Variants of a nanobody against a bacterial phage-related protein

The target, a phage-related protein from bacteria: MGDSRKRLKEFPKDVQVTMGGALMIAQYGGMADNVKPLKGFGSGVFEIVDRYDKNAYRLVYAVQIGEQIYVLHAFQKKSKQGISTPKADLDLIKRRYKDAQEAAKHDR

The starting nanobody: EVQLVESGGGLVQPGGSLTLSCAASGSDFSELYMAWYRQAPGKKRELVAGIMTVGSTLYMDSVKGRFTISRDNAKNSVYLQMNSLRAEDTAVYYCAAMYLDFIVKLYWGQGTLVTVSS

Co-folded model of the target and the binder:
Amino acid sequence: MGDSRKRLKEFPKDVQVTMGGALMIAQYGGMADNVKPLKGFGSGVFEIVDRYDKNAYRLVYAVQIGEQIYVLHAFQKKSKQGISTPKADLDLIKRRYKDAQEAAKHDR
Amino acid sequence: EVQLVESGGGLVQPGGSLTLSCAASGSDFSELYMAWYRQAPGKKRELVAGIMTVGSTLYMDSVKGRFTISRDNAKNSVYLQMNSLRAEDTAVYYCAAMYLDFIVKLYWGQGTLVTVSS
């Protein structure tokens, strides 16, 4: 989770701008053009995808856990890795989503 | 703890201009993503414009070409220049700040009222 902020800072500048803009739009229920629902997580988990220099940069966030947006993971997917999200990244997203849901229960 | 104080709101005629200012304290301003939001009576708060840590800007379509966001890191301040104002721009304008982190939370100022009326 602190790992996500560090990884975001390592992304190219133009990618960081795209990610920040999408998160600003998401704060009030909007959805940027480069956002899509993440399959397998119901209706509350989304990914931001930005393609830059033959790479895909992704940030996965959850919006319907309390009143806050939770950034679950941020990662780079090189063009050679195919279309699907690697299992290690999916497993991390699943665990962090569960942790975010538990945190929101305690905010009650 | 980020503290934000807006100023510059007021009454202005359609077609007029205003400059809003926001002073930030209590944090490293250079690491903040800054934005202006607005809320008209009976409506949800909406993004107007954003400015990234590196100075890149984002505008909603309704204000593009009329509003300009800028920042002065030496003064820990962000500005919104509003030109060609319309009645539909009437709202309370809020300065907002965020860090990109695991929890994305906006810090808010108190708001400054802009009224565009004949």
């Amino acid at each position: 989770m602190g790992d996500s902020r560090k990884r975001l800072k390592e992304f190219p500048k133009d990618v960081q701008v795209t990610m920040g803009g999408a998160l600003m739009i998401a704060q009030y229920g909007g959805m940027a053009d480069n956002v899509k629902p993440l399959k397998g997580f119901g209706s509350g988990v989304f990914e931001i995808v930005d393609r830059y220099d033959k790479n895909a940069y992704r940030l996965v966030y959850a919006v319907q856990i309390g009143e806050q947006i939770y950034v679950l993971h941020a990662f780079q997917k090189k063009s050679k890795q195919g279309i699907s999200t690697p299992k290690a990244d999916l497993d991390l997203i699943k665990r962090r989503y569960k942790d975010a849901q538990e945190a929101a229960k305690h905010d009650r | 703890e980020v503290q934000l104080v807006e100023s510059g709101g007021g009454l202005v005629q359609p077609g007029g201009s205003l400059t809003l200012s926001c002073a930030a304290s209590g944090s490293d301003f250079s690491e903040l993503y800054m934005a202006w939001y607005r809320q008209a009576p009976g409506k949800k708060r909406e993004l107007v414009a954003g400015i990234m840590t590196v100075g890149s800007t984002l505008y909603m379509d309704s204000v593009k070409g009329r509003f300009t966001i800028s920042r002065d890191n030496a003064k820990n301040s962000v500005y919104l220049q509003m030109n060609s104002l319309r009645a539909e721009d009437t709202a309370v304008y809020y300065c907002a700040a965020m860090y990109l982190d695991f929890i994305v939370k906006l810090y808010w100022g108190q708001g400054t009222l802009v009224t565009v009326s004949s």

Numbering is sequential along each chain. The site was largely helical, with a strand alongside. The nanobody's CDR1, CDR2 and framework covered the target's surface from Lys13 to Tyr28, converging on Met24. CDR3 reached toward target Arg5 and Leu8 and paired, backbone to backbone, with the strand at Ile69 and Val71. All structures and outcomes here are computed predictions, untested by experiment.

Step 1. Leucine in place of the binder's Met98 was predicted to be detrimental to binding relative to the start, which remained the working design. Methionine had rested against target Gly20 and Met24. The variant could not be placed reliably, so its contacts offered no explanation.

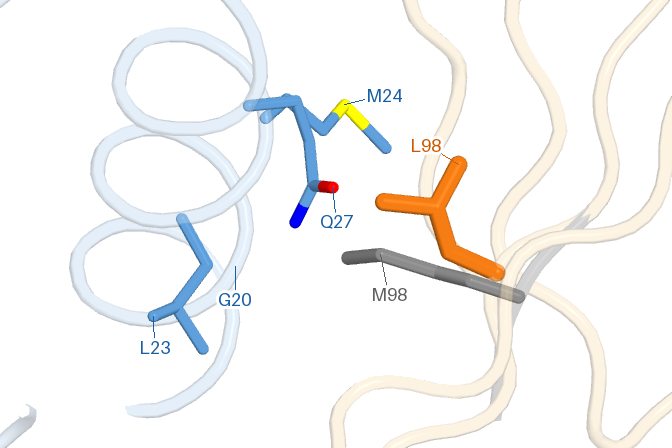
Leucine (orange) in place of Met98 (gray), with target Gly20, Leu23, Met24 and Gln27 in blue. The close-ups each come from a single predicted structure, whose polar contacts are dashed; the discussion ignores those that don't recur across predictions.

Step 2. The binder bearing isoleucine in place of Leu100 was predicted to engage the target more tightly, and became the working design. Isoleucine kept target Leu8, added Leu23 and made a backbone hydrogen bond to Arg5, which binder Glu31 and Tyr99 now also engaged. The shifted branch point may have seated the loop better.

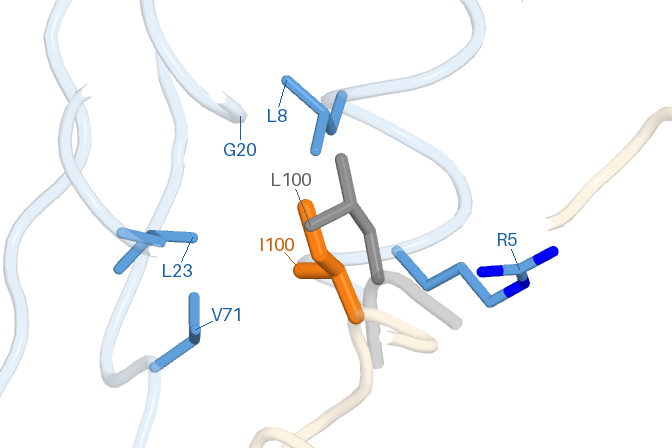
Isoleucine in place of Leu100, near target Arg5, Leu8 and Leu23.

Step 3. The variant with tyrosine in place of Ile103 was modelled as a worse binder and was dropped. Both side chains lay against target Gln68 and Tyr70, but binder Phe102 lost target Ala100, suggesting that the larger ring disturbed its neighbour.

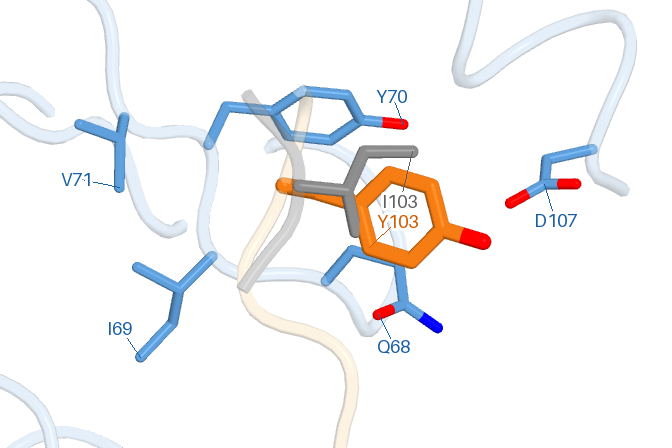
Tyrosine in place of Ile103, near target Gln68 and Tyr70.

Step 4. On this prediction, threonine in place of Leu106 made little difference to binding, and leucine stayed. Threonine kept the contact with target Gln27 and added a hydrogen bond to it, perhaps offset by packing lost elsewhere at target Val17, Gly20 and Leu23.

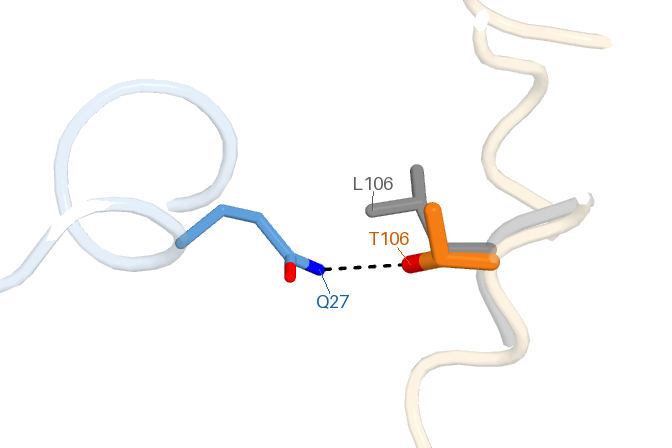
Threonine in place of Leu106, beside target Gln27.

Step 5. With asparagine in place of Val104, the binder was expected to grip far less tightly, so valine stayed. Valine had contacted target Leu23 and Ile69 while pairing with the Ile69 backbone. A polar amide probably suited that greasy patch poorly, though the variant gave no dependable structure.

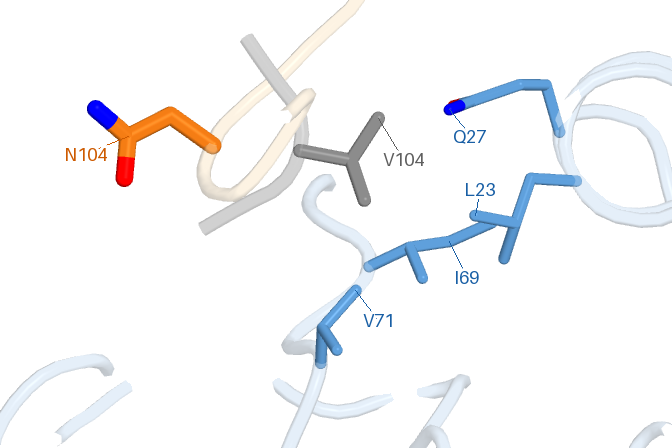
Asparagine in place of Val104, near target Leu23 and Ile69.

Step 6. With phenylalanine in place of Val54, computed affinity moved upward, and the replacement was kept. Valine had reached only target Lys13, whereas the ring also covered Gln16 and Val17, plausibly burying more of the helix. Binder Arg45 also gained a hydrogen bond to target Tyr28.

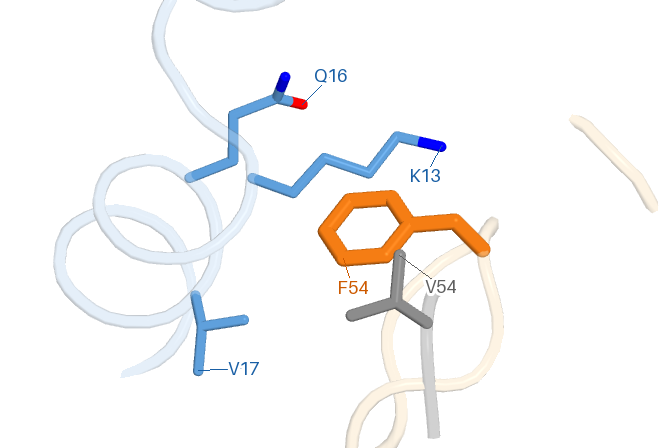
Phenylalanine in place of Val54, near target Lys13, Gln16 and Val17.

Step 7. Serine in place of Met52, leucine in place of Ile100 and glutamate in place of Phe102 were together predicted to be strongly detrimental, and were dropped. Serine lost target Met24, and leucine undid step 2. Glutamate kept the strand pairing but gave up the ring's contacts with target Tyr70, Asp99 and Ala100. Each could have contributed.

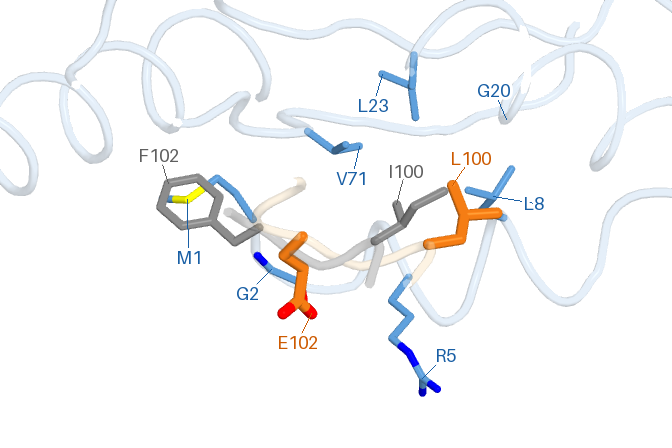
Glutamate in place of Phe102 and leucine in place of Ile100, near target Met1, Arg5, Leu8 and Val71.

Step 8. The binder bearing tryptophan in place of Phe54, phenylalanine in place of Ile100 and valine in place of Phe102 was predicted to engage far less tightly, and was set aside. Tryptophan lost target Val17, Phe100 lost target Leu23, and valine no longer paired with target Val71. The loosened strand was a plausible cause, but was not isolated.

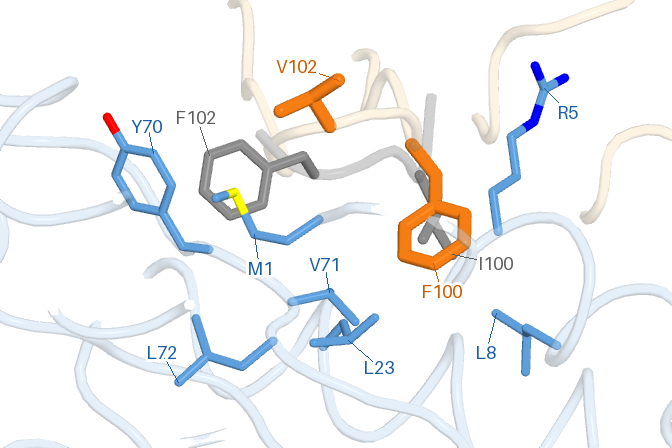
Valine in place of Phe102 and phenylalanine in place of Ile100, near target Arg5, Leu8 and Val71.

Step 9. The variant with tyrosine in place of Glu31 was a worse predicted binder, so glutamate stayed. Salt bridges to target Arg5 and Lys9 gave way to glancing contacts. Binder Ile100 also lost its backbone hydrogen bond to Arg5, so the cost may have been partly indirect.

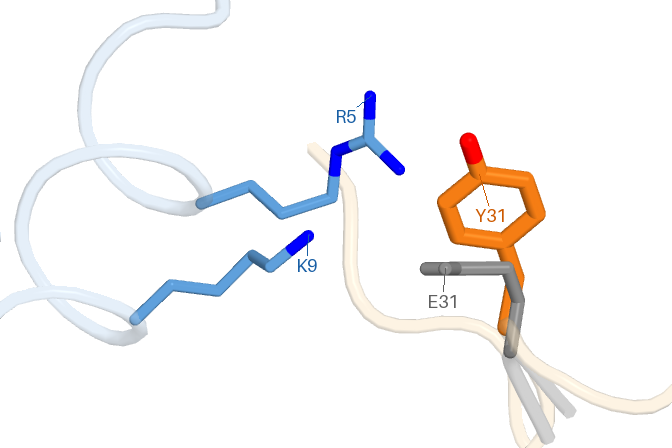
Tyrosine in place of Glu31, near target Arg5 and Lys9.

Step 10. Leucine in place of both Phe54 and Tyr99, with methionine in place of Val104, made predicted binding far weaker, and none was kept. Leu54 only grazed target Lys13, Leu99 only grazed target Arg5, and binder Ile100 lost its bond to Arg5. Methionine preserved the strand pairing and added contacts, without rescuing the combination.

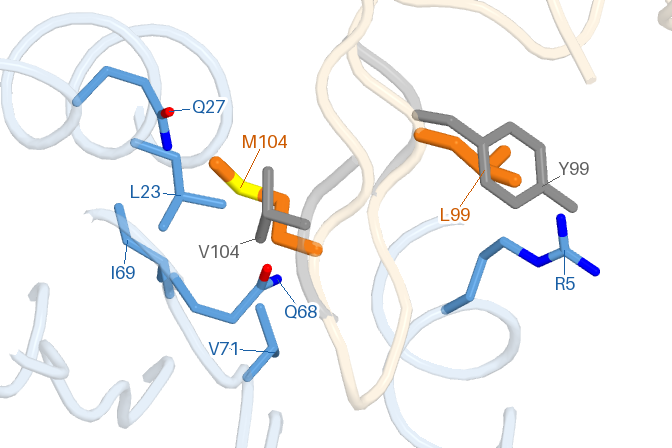
Methionine in place of Val104 and leucine in place of Tyr99, near target Arg5, Leu23 and Ile69.

Step 11. The form with leucine in place of Tyr33, tryptophan in place of Tyr99 and proline in place of Asp101 was expected to grip far less tightly, and was dropped. Leucine still met target Met24 and tryptophan still met Arg5, but binder residues 99 and 100 lost their hydrogen bonds to that arginine. Either the bulky indole or the rigid proline might have shifted the loop.

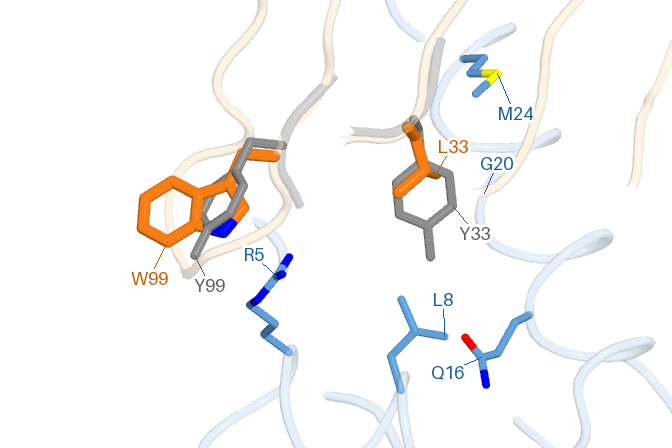
Leucine in place of Tyr33 and tryptophan in place of Tyr99, near target Arg5 and Met24.

Step 12. With tyrosine in place of Leu58, computed affinity hardly moved, and leucine stayed. Leucine had only skimmed the helix, while tyrosine settled against target Gly21 and Ile25. The added contact brought no evident benefit.

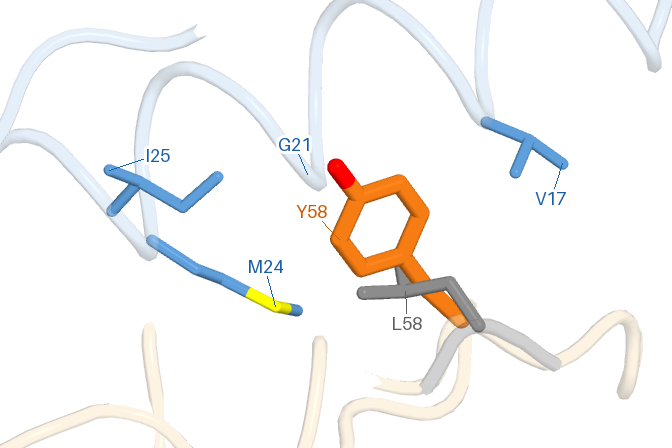
Tyrosine in place of Leu58, near target Gly21 and Ile25.

Step 13. Glutamine in place of Glu31 was predicted to be roughly neutral for binding and was not adopted. A hydrogen bond to target Arg5 replaced the salt bridges to Arg5 and Lys9, suggesting that the charge was dispensable.

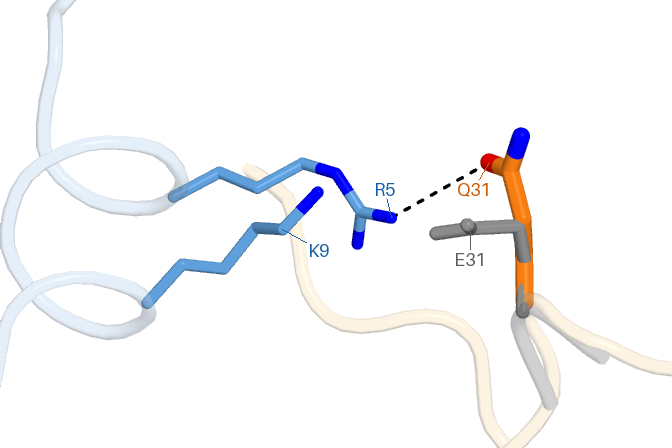
Glutamine in place of Glu31, near target Arg5 and Lys9.

Step 14. The binder bearing aspartate in place of Tyr33, valine in place of Ile103 and threonine in place of Leu106 was predicted to engage more tightly, and all three entered the working design. Aspartate largely withdrew from target Met24, valine kept Gln68 and Tyr70, and threonine hydrogen-bonded to Gln27. Threonine alone had been neutral in an earlier background, and the contacts did not reveal the source of the gain.

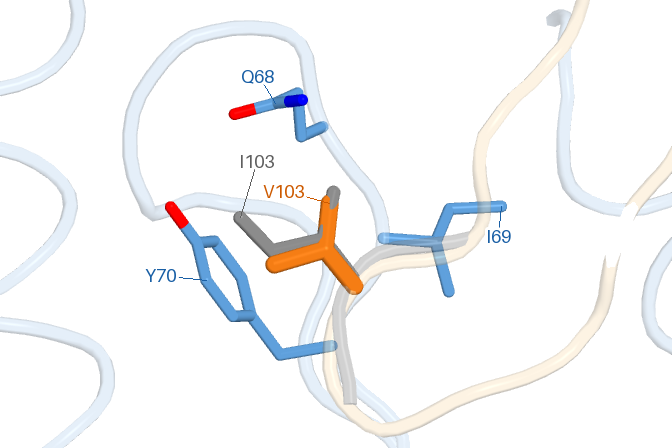
Valine in place of Ile103, near target Gln68, Ile69 and Tyr70.

Step 15. The variant with tyrosine in place of Glu31, tryptophan in place of Asp33 and aspartate in place of Phe54 was modelled as a far worse binder and was dropped. Tyrosine lost the salt bridge to target Arg5, and aspartate gained one to Lys13 but abandoned Gln16 and Val17. Tryptophan added contacts with target Leu8, Gly20 and Met24, though its own effect could not be separated.

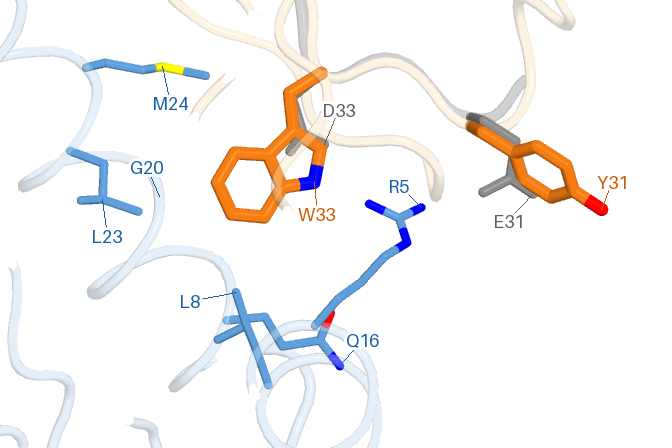
Tryptophan in place of Asp33 and tyrosine in place of Glu31, near target Arg5, Leu8, Gly20 and Met24.

Step 16. Aspartate in place of Glu31, tyrosine in place of Leu58 and phenylalanine in place of Tyr99 left predicted binding about the same, and were not kept. Tyrosine added target Ile25. Aspartate lost the salt bridge to target Arg5, and phenylalanine lay against that arginine without hydrogen bonding. Neither polar contact appeared essential, although compensation was possible.

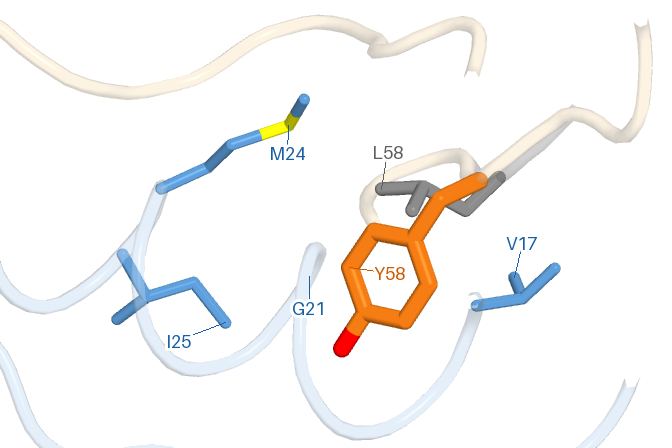
Tyrosine in place of Leu58, near target Val17, Gly21 and Ile25.

Step 17. The form with phenylalanine in place of Met98 was expected to grip about as tightly, and methionine stayed. The ring kept target Met24 and traded Leu23 for Gln27. Since leucine had fared worse here, shape or reach probably mattered beyond hydrophobicity.

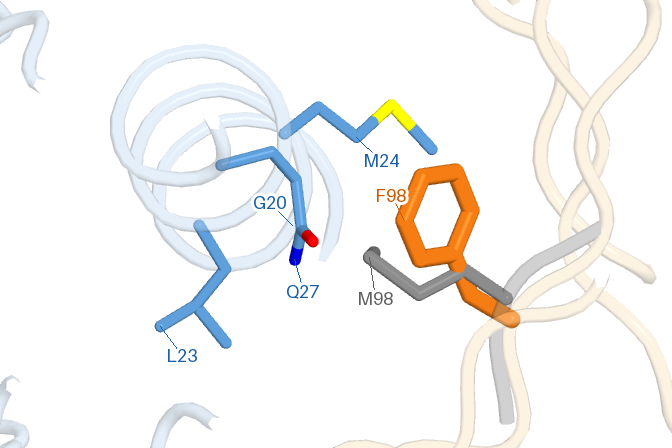
Phenylalanine in place of Met98, near target Leu23, Met24 and Gln27.

Step 18. With glutamate in place of Tyr99, computed affinity moved downward, so tyrosine stayed. Despite its complementary charge, glutamate held no stable contact with target Arg5, and binder Ile100 lost its hold on Arg5 and Leu8. The ring had probably helped support this part of the loop.

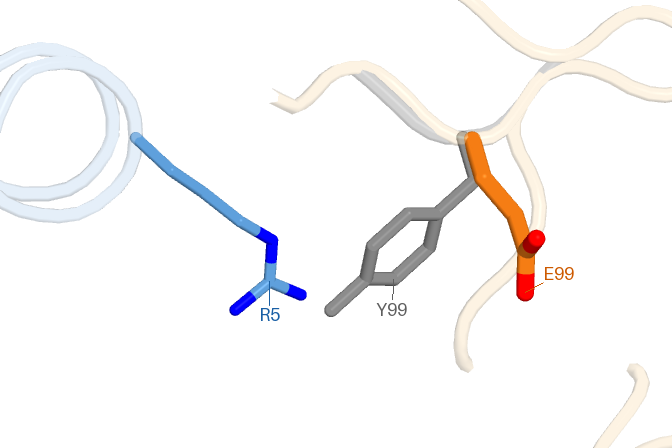
Glutamate in place of Tyr99, near target Arg5.

The best design overall came from step 14 and carried Asp33, Phe54, Ile100, Val103 and Thr106 as its replacements. It was predicted to bind far better than the start, with moderate confidence in the modelled interface.

Its sequence: EVQLVESGGGLVQPGGSLTLSCAASGSDFSELDMAWYRQAPGKKRELVAGIMTFGSTLYMDSVKGRFTISRDNAKNSVYLQMNSLRAEDTAVYYCAAMYIDFVVKTYWGQGTLVTVSS

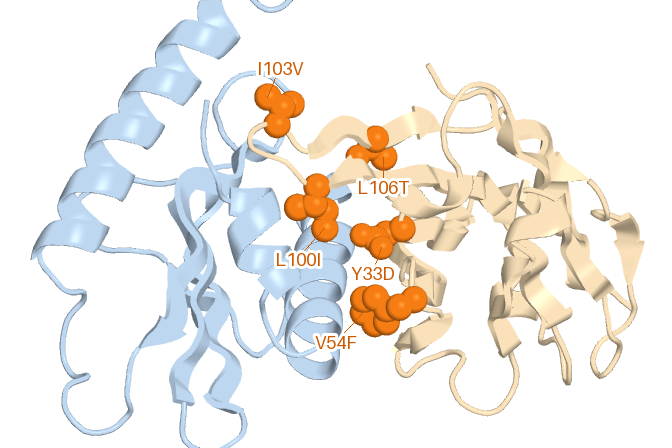
The final complex, with the target pale blue, the binder pale orange and side chains that differ from the start as orange spheres.

Against this target, the predictions favored a CDR3 that paired with the strand at target Ile69 and Val71 while holding target Arg5. That meant a β-branched hydrophobe at binder position 100, a compact aliphatic residue at 103 and a nonpolar one at 104. Phenylalanine appeared to suit 102, though it was replaced only in combinations, and tyrosine, or perhaps phenylalanine, suited 99. Every variant seen to lose the backbone hydrogen bond from position 100 to Arg5 fared worse.

Along the helical surface, the predictions favored phenylalanine at binder position 54 and methionine or phenylalanine at 98. Framework Tyr37, Arg45 and Trp108 surrounded target Tyr28 but were never varied. Binder positions 58 and 106 tolerated alternatives, and 31 needed no charge. The replacements to avoid were asparagine at 104, tyrosine at 31 or 103, leucine at 98 and glutamate at 99.